# Editing a minibinder against MsrB

The target was bacterial peptide methionine sulfoxide reductase MsrB.

Target sequence: MSQEYRRSPEAVSRLSPEQHRVTQEAGTEPAFDNAYWDNEEPGIYVDIVSGEPLFASVDKYDSGTGWPTFTRPIEPENVVEVPDSSLGIVRTEVRSAHGNSHLGHVFDDGPPETGGLRYCMNSAALRFVPRDDLEHEGYGEYRDVFERPQGRPRR

Starting binder: QTFIERLAERWLRRVEGSESLRADAHRLIDMMRREYADVDAARDARQDALEREADQRMAEILFN

Modelled complex:
């Protein structure tokens, strides 16, 4: 919110080859062989490049796809949705607004009770910040997400 | 039954709850039928590898 997130050349230079391929070249990591597909720890997911907050564990669900999957972003202004065409089909790419990282795609087959959206992201574009680390990593404003009944995130 | 026919059965069932994903799956399966039209059905090991590769492509395109 008050912190300015940006894409720095230094942050891009620190990416591993797989992180670079995913975020900068729109690659897709392997299903069921990535850092966060089965992560159930409470916390938030931030852009690996800019550090901007993108998703929260309270919105994560098991989609059966083998990628970390969310029903909504924790900060809608931090995601950009753009058309993506391949093989005669159209998908909706999701990118980070400030880091300009490829994150994955959003689909309409998510749970109806949370609005029908499935944000299916690549772990290589994300860094997980555990709930207990939020304040000391500068994400203290997101602590209250875990104190609400049913874990409802900010809209 | 060819691997494309097995692939089609699995994926159309997997996405049967979504009209848009089912339409996309049909398009991708038709593309793959043409792409693999000349694969020798008698070479079981090669078909298994192609099926795994096709499964990965379907999952990537429909799910991520």
């Amino acid at each position: 919110m008050s912190q300015e997130y940006r894409r720095s050349p230094e942050a891009v230079s620190r990416l591993s080859p797989e992180q670079h391929r995913v975020t900068q070249e729109a690659g897709t990591e392997p299903a069921f062989d990535n850092a966060y597909w089965d992560n159930e720890e409470p916390g938030i997911y931030v852009d690996i490049v800019s550090g901007e907050p993108l998703f929260a564990s309270v919105d994560k669900y098991d989609s059966g796809t083998g990628w970390p999957t969310f029903t909504r972003p924790i900060e809608p202004e931090n995601v950009v949705e753009v058309p993506d065409s391949s093989l005669g089909i159209v998908r909706t790419e999701v990118r980070s607004a400030h880091g300009n990282s490829h994150l994955g795609h959003v689909f309409d087959d998510g749970p109806p009770e949370t609005g029908g959206l499935r944000y299916c992201m690549n772990s290589a574009a994300l860094r997980f910040v555990p709930r207990d680390d939020l304040e000391h990593e500068g994400y203290g404003e997101y602590r209250d997400v875990f104190e609400r009944p049913q874990g409802r995130p900010r809209r | 039954q060819t691997f494309i026919e097995r692939l089609a059965e699995r994926w159309l069932r997997r996405v049967e709850g979504s009209e848009s994903l089912r339409a996309d799956a049909h398009r991708l399966i038709d593309m793959m039928r043409r792409e693999y039209a000349d694969v020798d059905a008698a070479r079981d090991a090669r078909q298994d590898a192609l099926e795994r590769e096709a499964d990965q492509r379907m999952a990537e395109i429909l799910f991520n």

All structures and binding effects described here were predicted by computation, not measured in a laboratory.

## Step 1: D to M at position 24, R to A at position 52

Introducing these edits raised the binder's predicted affinity, and the variant became the current lead. In helix 2, M24 lay against target I89 as D24 had, plausibly suiting that nonpolar neighbour better than a carboxylate. Position 52, in helix 3, made no lasting target contact in either form. Elsewhere, binder S18 gained a hydrogen bond to target D108 and binder L21 reached target F107, while binder E60 lost its backbone hydrogen bond to target R91.

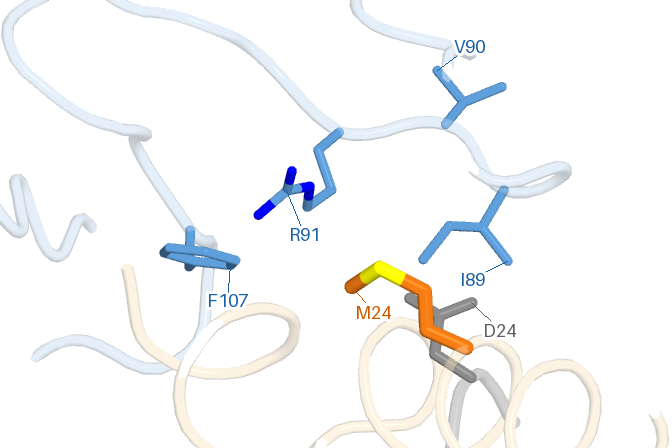
D to M at position 24, with the old side chain gray, the new one orange, and target I89, V90, R91 and F107 blue. The close-ups each come from a single predicted structure, whose polar contacts are dashed; the text goes by what most predictions agree on, which may be fewer bonds.

## Step 2: S to G at position 18, A to L at position 59, F to I at position 63

These changes seemed to hurt predicted binding badly, and the lead was kept. Binder S18 had bonded to target D108, A59 had grazed target W67, and F63 had rested on target T65 and W67. The variant could not be placed reliably, so its contacts offered no explanation.

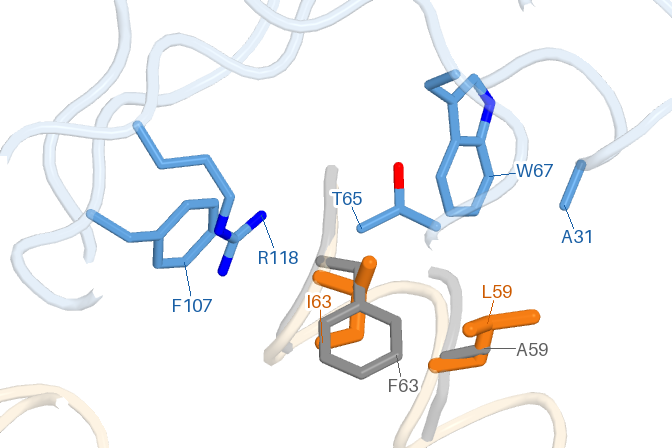
F to I at position 63 and A to L at position 59, with target T65, W67 and R118.

## Step 3: M to Y at position 24, I to W at position 61

This variant's modelled binding fell far short of the current lead's, and it was dropped. Binder M24 had touched target I89, while I61 had met target L87 and bonded through its backbone to target R91. The larger rings may have crowded this region, but no dependable arrangement emerged to confirm it.

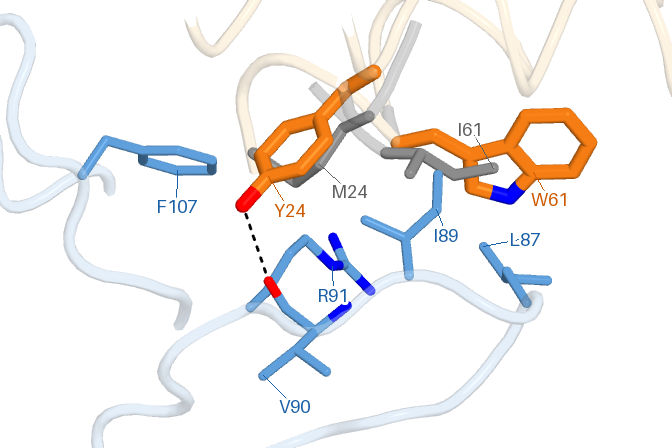
I to W at position 61 and M to Y at position 24, with target L87, I89 and R91.

## Step 4: L to D at position 21, N to W at position 64

The prediction was for a much looser binder, so neither edit was kept. Binder L21 had contacted target F107 and D109. The terminal N64 had nestled against target T28 and W67 and hydrogen-bonded to target H105, C120 and N122. The new placement was uncertain, but losing both a nonpolar contact and a compact amide could account for the result.

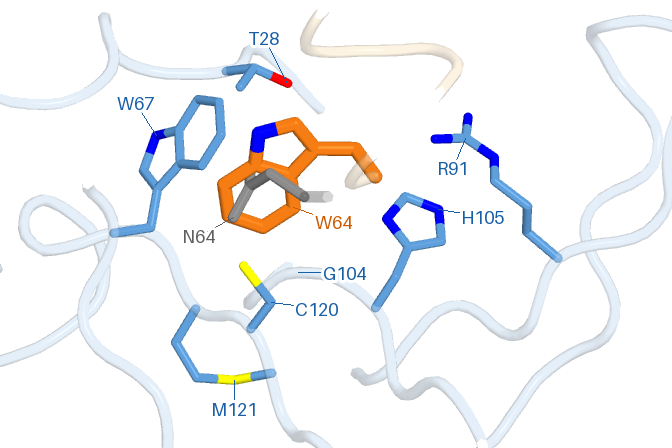
N to W at position 64, with target T28, W67, H105 and C120.

## Step 5: M to D at position 24, L to V at position 28

The computed consequence was weakened binding, and the lead stood. Both new residues still touched target I89, though with less nonpolar surface to offer. Binder S18 lost its bond to target D108, and binder L21 left target F107. This reversal of the gains in step 1 hinted that they depended on M24, although the valine may have contributed.

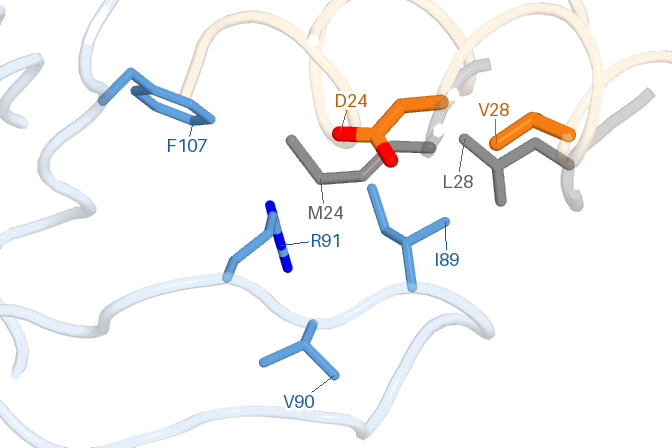
M to D at position 24 and L to V at position 28, with target I89, R91 and F107.

## Step 6: L to V at position 21, A to I at position 59, L to F at position 62

With these edits, affinity was expected to fall sharply, and none was retained. They shortened the side chain facing target F107 and D109, added bulk beside target W67, and enlarged binder residue 62, whose backbone had bonded to target R118. Without a trustworthy complex, the cause remained open.

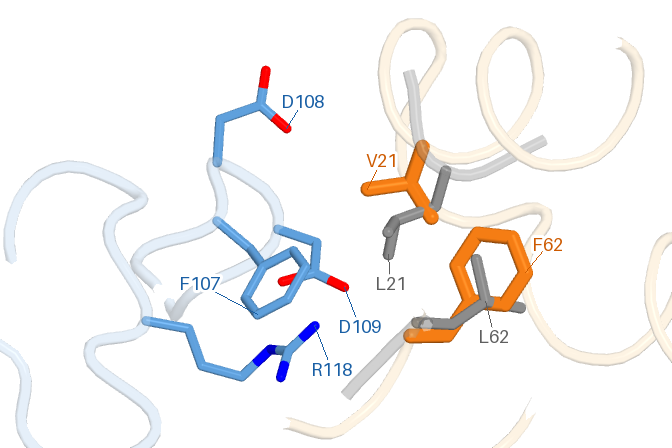
L to V at position 21 and L to F at position 62, with target F107, D109 and R118.

## Step 7: S to E at position 20, R to H at position 27, L to G at position 62

Introducing this trio greatly lowered predicted affinity, leaving the lead unchanged. Binder S20 had bonded to target D108, R27 had leaned on target I89, and the L62 backbone had bonded to target R118. No reliable placement was found. Glutamate might have repelled the target's aspartate, and glycine might have loosened helix 3.

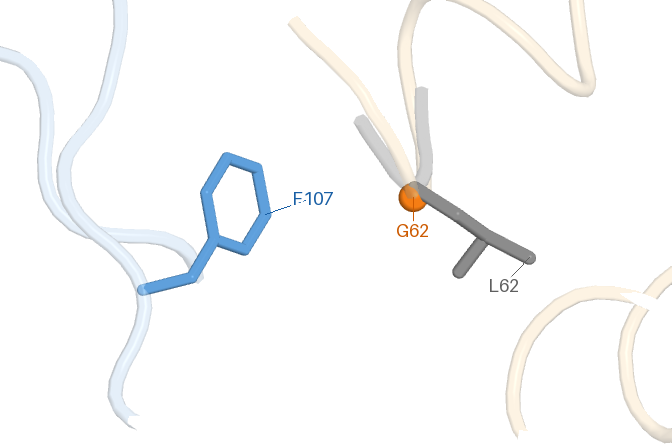
L to G at position 62, with target F107.

## Step 8: R to G at position 14, L to W at position 21

This pair appeared very harmful to modelled binding and was set aside. Binder R14, in helix 1, had only brushed target G64, whereas L21 had sat against target F107 and D109. The variant's position was unresolved; a less stable helix or an oversized ring was a possible cause.

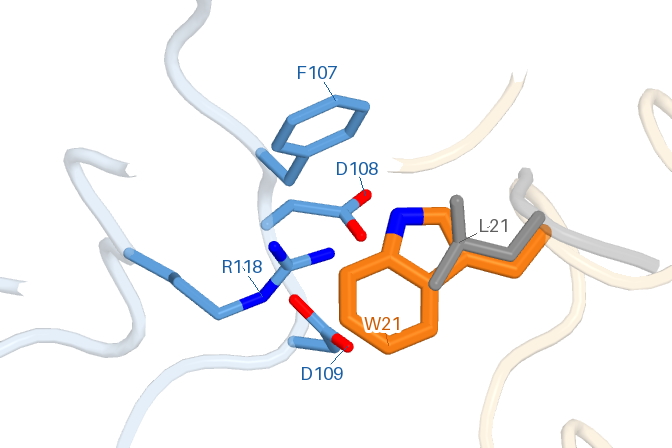
L to W at position 21, laid onto the earlier design's pose, with target F107, D108, D109 and R118.

## Step 9: L to A at position 21, R to W at position 27

In predicted binding, this variant trailed the current lead by a wide margin and was discarded. Alanine removed most of the side chain that had met target F107 and D109, while tryptophan replaced a flexible arginine beside target I89. The complex was too uncertain to show which mattered.

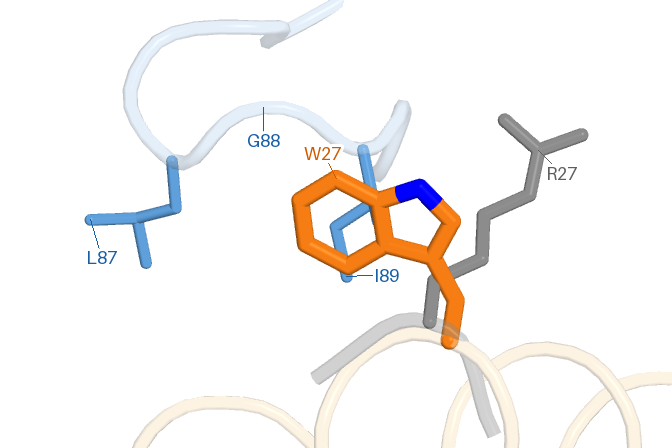
R to W at position 27, with target L87, G88 and I89.

## Step 10: A to G at position 59, E to A at position 60, N to E at position 64

The binder was computed to be far looser, and the lead remained. Binder G59 still skimmed target W67, and A60 kept that neighbour but lost target T28. Binder E64 retained hydrogen bonds to target H105 and N122 and added one to target T28, but lost the bond to the target C120 backbone. Unlike asparagine, a charged glutamate side chain cannot donate a hydrogen bond, which may have mattered alongside glycine's weakening of the helix.

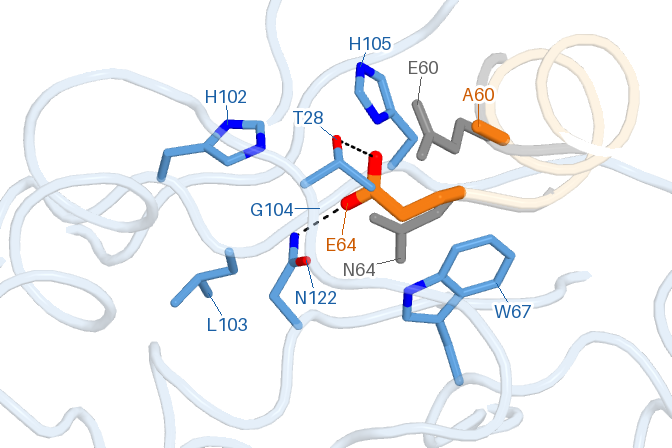
N to E at position 64 and E to A at position 60, with target T28, W67, H105 and N122.

## Step 11: R to V at position 27, M to Q at position 31, F to L at position 63

The predicted consequence was strengthened binding, and all three edits entered the current lead. Binder V27 kept the contact with target I89, and Q31 lightly met target L87 and G88, where M31 had lacked a steady partner. Binder L63 preserved the contacts with target T65 and W67 and the backbone bond to target R118. Binder M24 also reached target R91. Compact aliphatic side chains may have fitted more easily, but no single edit could be credited.

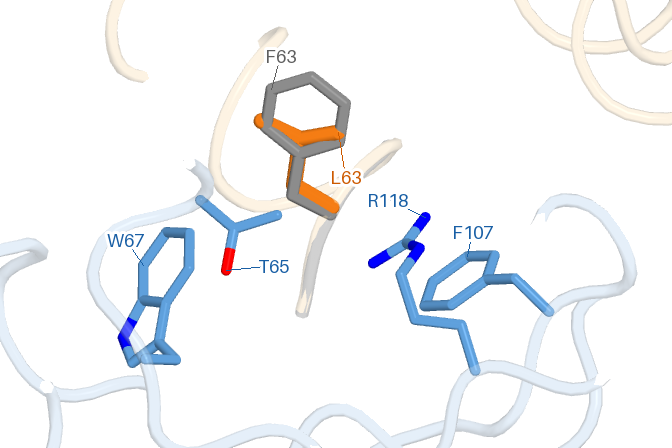
F to L at position 63, with target T65, W67, F107 and R118.

## Step 12: L to F at position 62, L to F at position 63

With both phenylalanines present, affinity was expected to drop steeply, so the leucines stayed. Both backbones still bonded to target R118, and binder F63 touched target T65 and W67. Binder N64 even gained hydrogen bonds to target T28 and M121. The contacts therefore did not explain the loss.

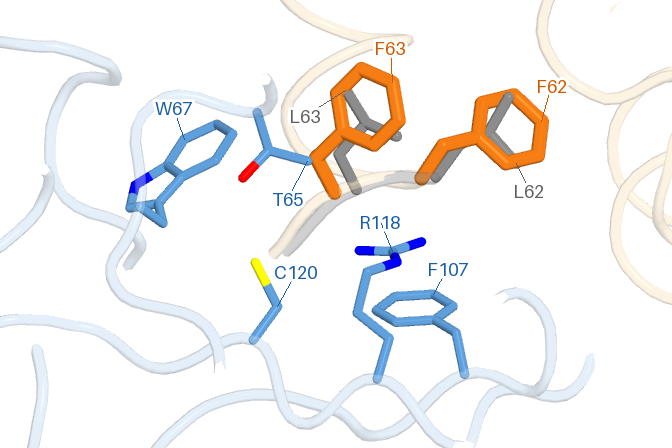
L to F at positions 62 and 63, with target T65, W67, F107 and R118.

## Step 13: L to F at position 21, E to W at position 60, I to F at position 61

Introducing these aromatic residues markedly lowered predicted affinity, and none was carried forward. Each kept its side-chain neighbours, binder W60 gained a backbone bond to target R91, and binder N64 added contact with target C120. However, the backbones of binder residues 61 and 62 lost their bonds to target R91 and R118, respectively, and binder S18 and S20 both released target D108. The added bulk may have shifted the binder enough to disrupt these direction-sensitive bonds.

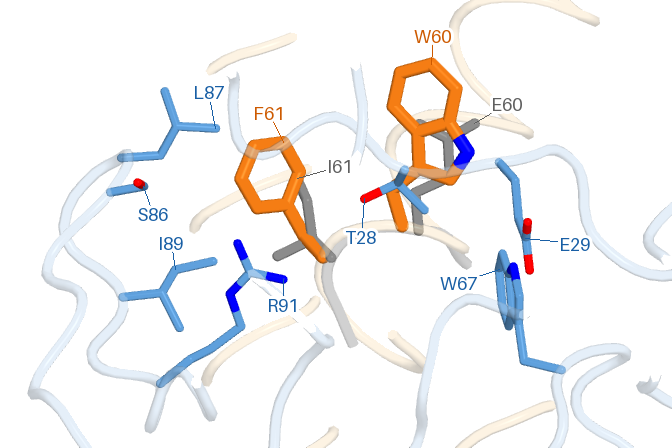
I to F at position 61 and E to W at position 60, with target T28, W67, L87 and R91.

## Step 14: S to Y at position 18, L to V at position 28

These changes seemed to hurt computed binding, and the lead held. In the binder's loop, Y18 lay against target D109 in place of serine's hydrogen bond to target D108, a partner that binder S20 also lost. Binder V28 still met target I89, but binder I61 no longer rested against target R91. Tyrosine's nonpolar contact may have been a poor exchange for the serine bonds.

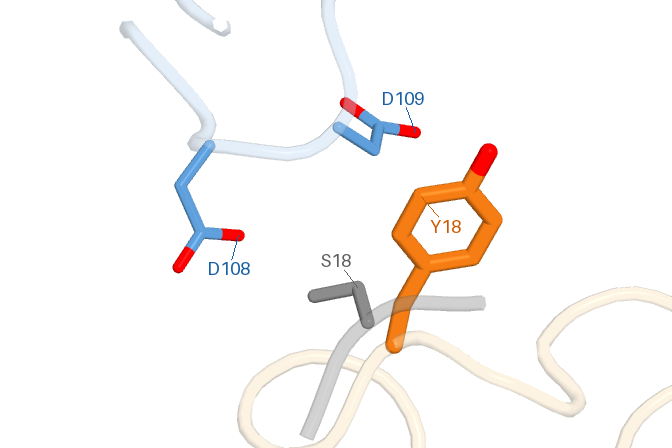
S to Y at position 18, with target D108 and D109.

## Step 15: L to I at position 28, R to D at position 43

This variant's predicted binding surpassed that of the current lead, which it replaced. Binder I28 touched target I89 as leucine had, and loop position 43 had no steady target contact before or after. Binder I61 ceased to lean on target R91, so the contacts gave no clear reason for the gain. A better fit of isoleucine or the altered overall charge could have contributed.

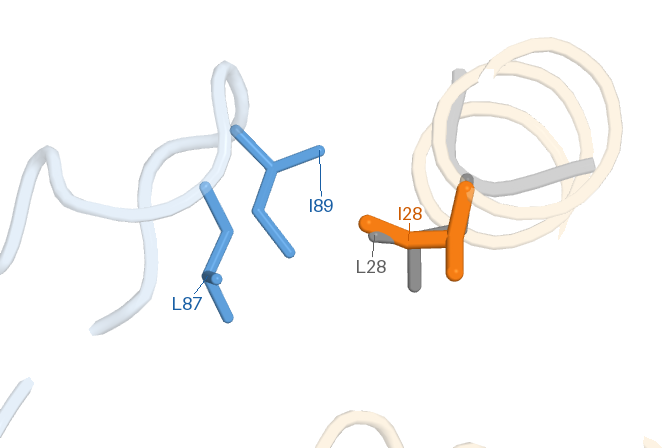
L to I at position 28, with target L87 and I89.

## Step 16: L to V at position 21, V to A at position 27

The prediction was for a looser binder, and the edits were dropped. Binder V21 still reached target F107 and D109, but A27 only grazed target I89. New contacts of binder S18 with target D109 and binder I61 with target R91 apparently did not offset the smaller nonpolar surface.

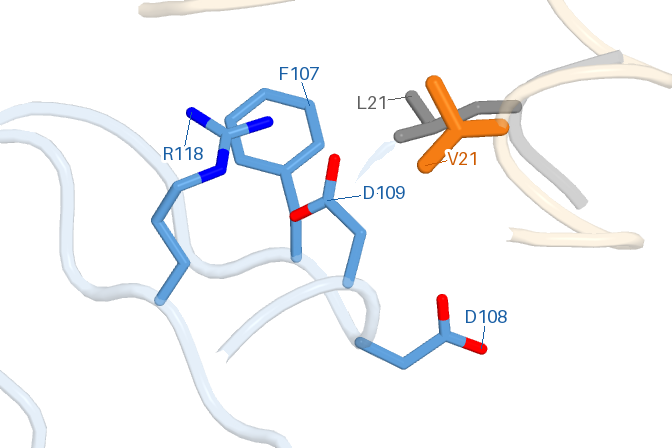
L to V at position 21, with target F107, D108, D109 and R118.

## Step 17: V to L at position 27, L to I at position 63

With these edits, affinity was expected to decrease greatly, and the lead was retained. Binder V27 had met target I89, and L63 had met target T65, W67 and R118. As in step 2, a variant containing I63 could not be placed reliably. Branching next to the backbone may suit this helix end poorly, although isoleucine was never tried there alone.

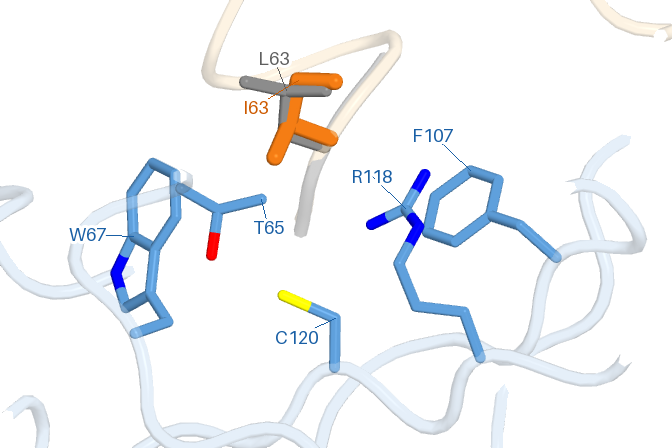
L to I at position 63, with target T65, W67, F107 and R118.

## The resulting design

The best design came from step 15 and was predicted to bind far better than the starting binder. It carried M24 and A52 from step 1, V27, Q31 and L63 from step 11, and I28 and D43 from step 15.

Final binder: QTFIERLAERWLRRVEGSESLRAMAHVIIDQMRREYADVDAADDARQDALEAEADQRMAEILLN

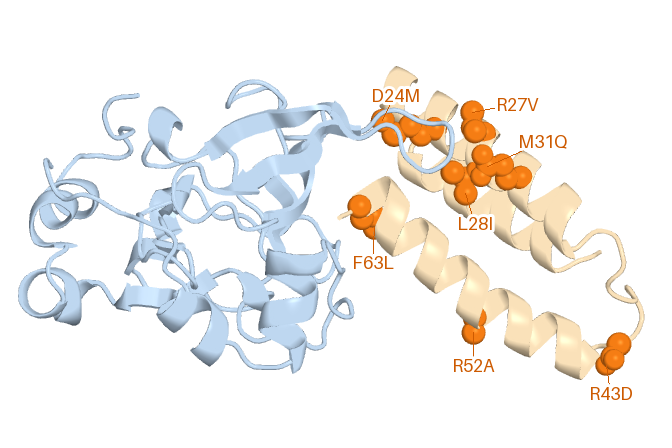
The whole final complex, with the target pale blue, the binder pale orange, and side chains that differ from the start as orange spheres.

## What this target wants from a binder

Because edits always came in groups, preferences at single positions remained inferences. Along binder helix 2, the predictions favored medium-sized nonpolar side chains: L21 against target F107 and D109, and M24, V27 and I28 around target I89. Hydrogen bonds flanked this patch, from binder S18 and S20 to target D108, and from binder R14 and Q31 to the backbones of target G64 and L87, respectively.

At the binder's C-terminus, they favored a small A59, a long polar E60 and an aliphatic L63 around target W67, with I61 against target L87 and leucine at position 62. The backbone of binder residues 61 to 63 bonded to target R91 and R118, while the compact, polar N64 bonded to target H105, C120 and N122.

The predictions disfavored combinations that put aromatic rings at binder positions 60 to 62, isoleucine at 63, valine at 28 or glycine within a helix, as well as those that replaced L21, N64 or either interface serine.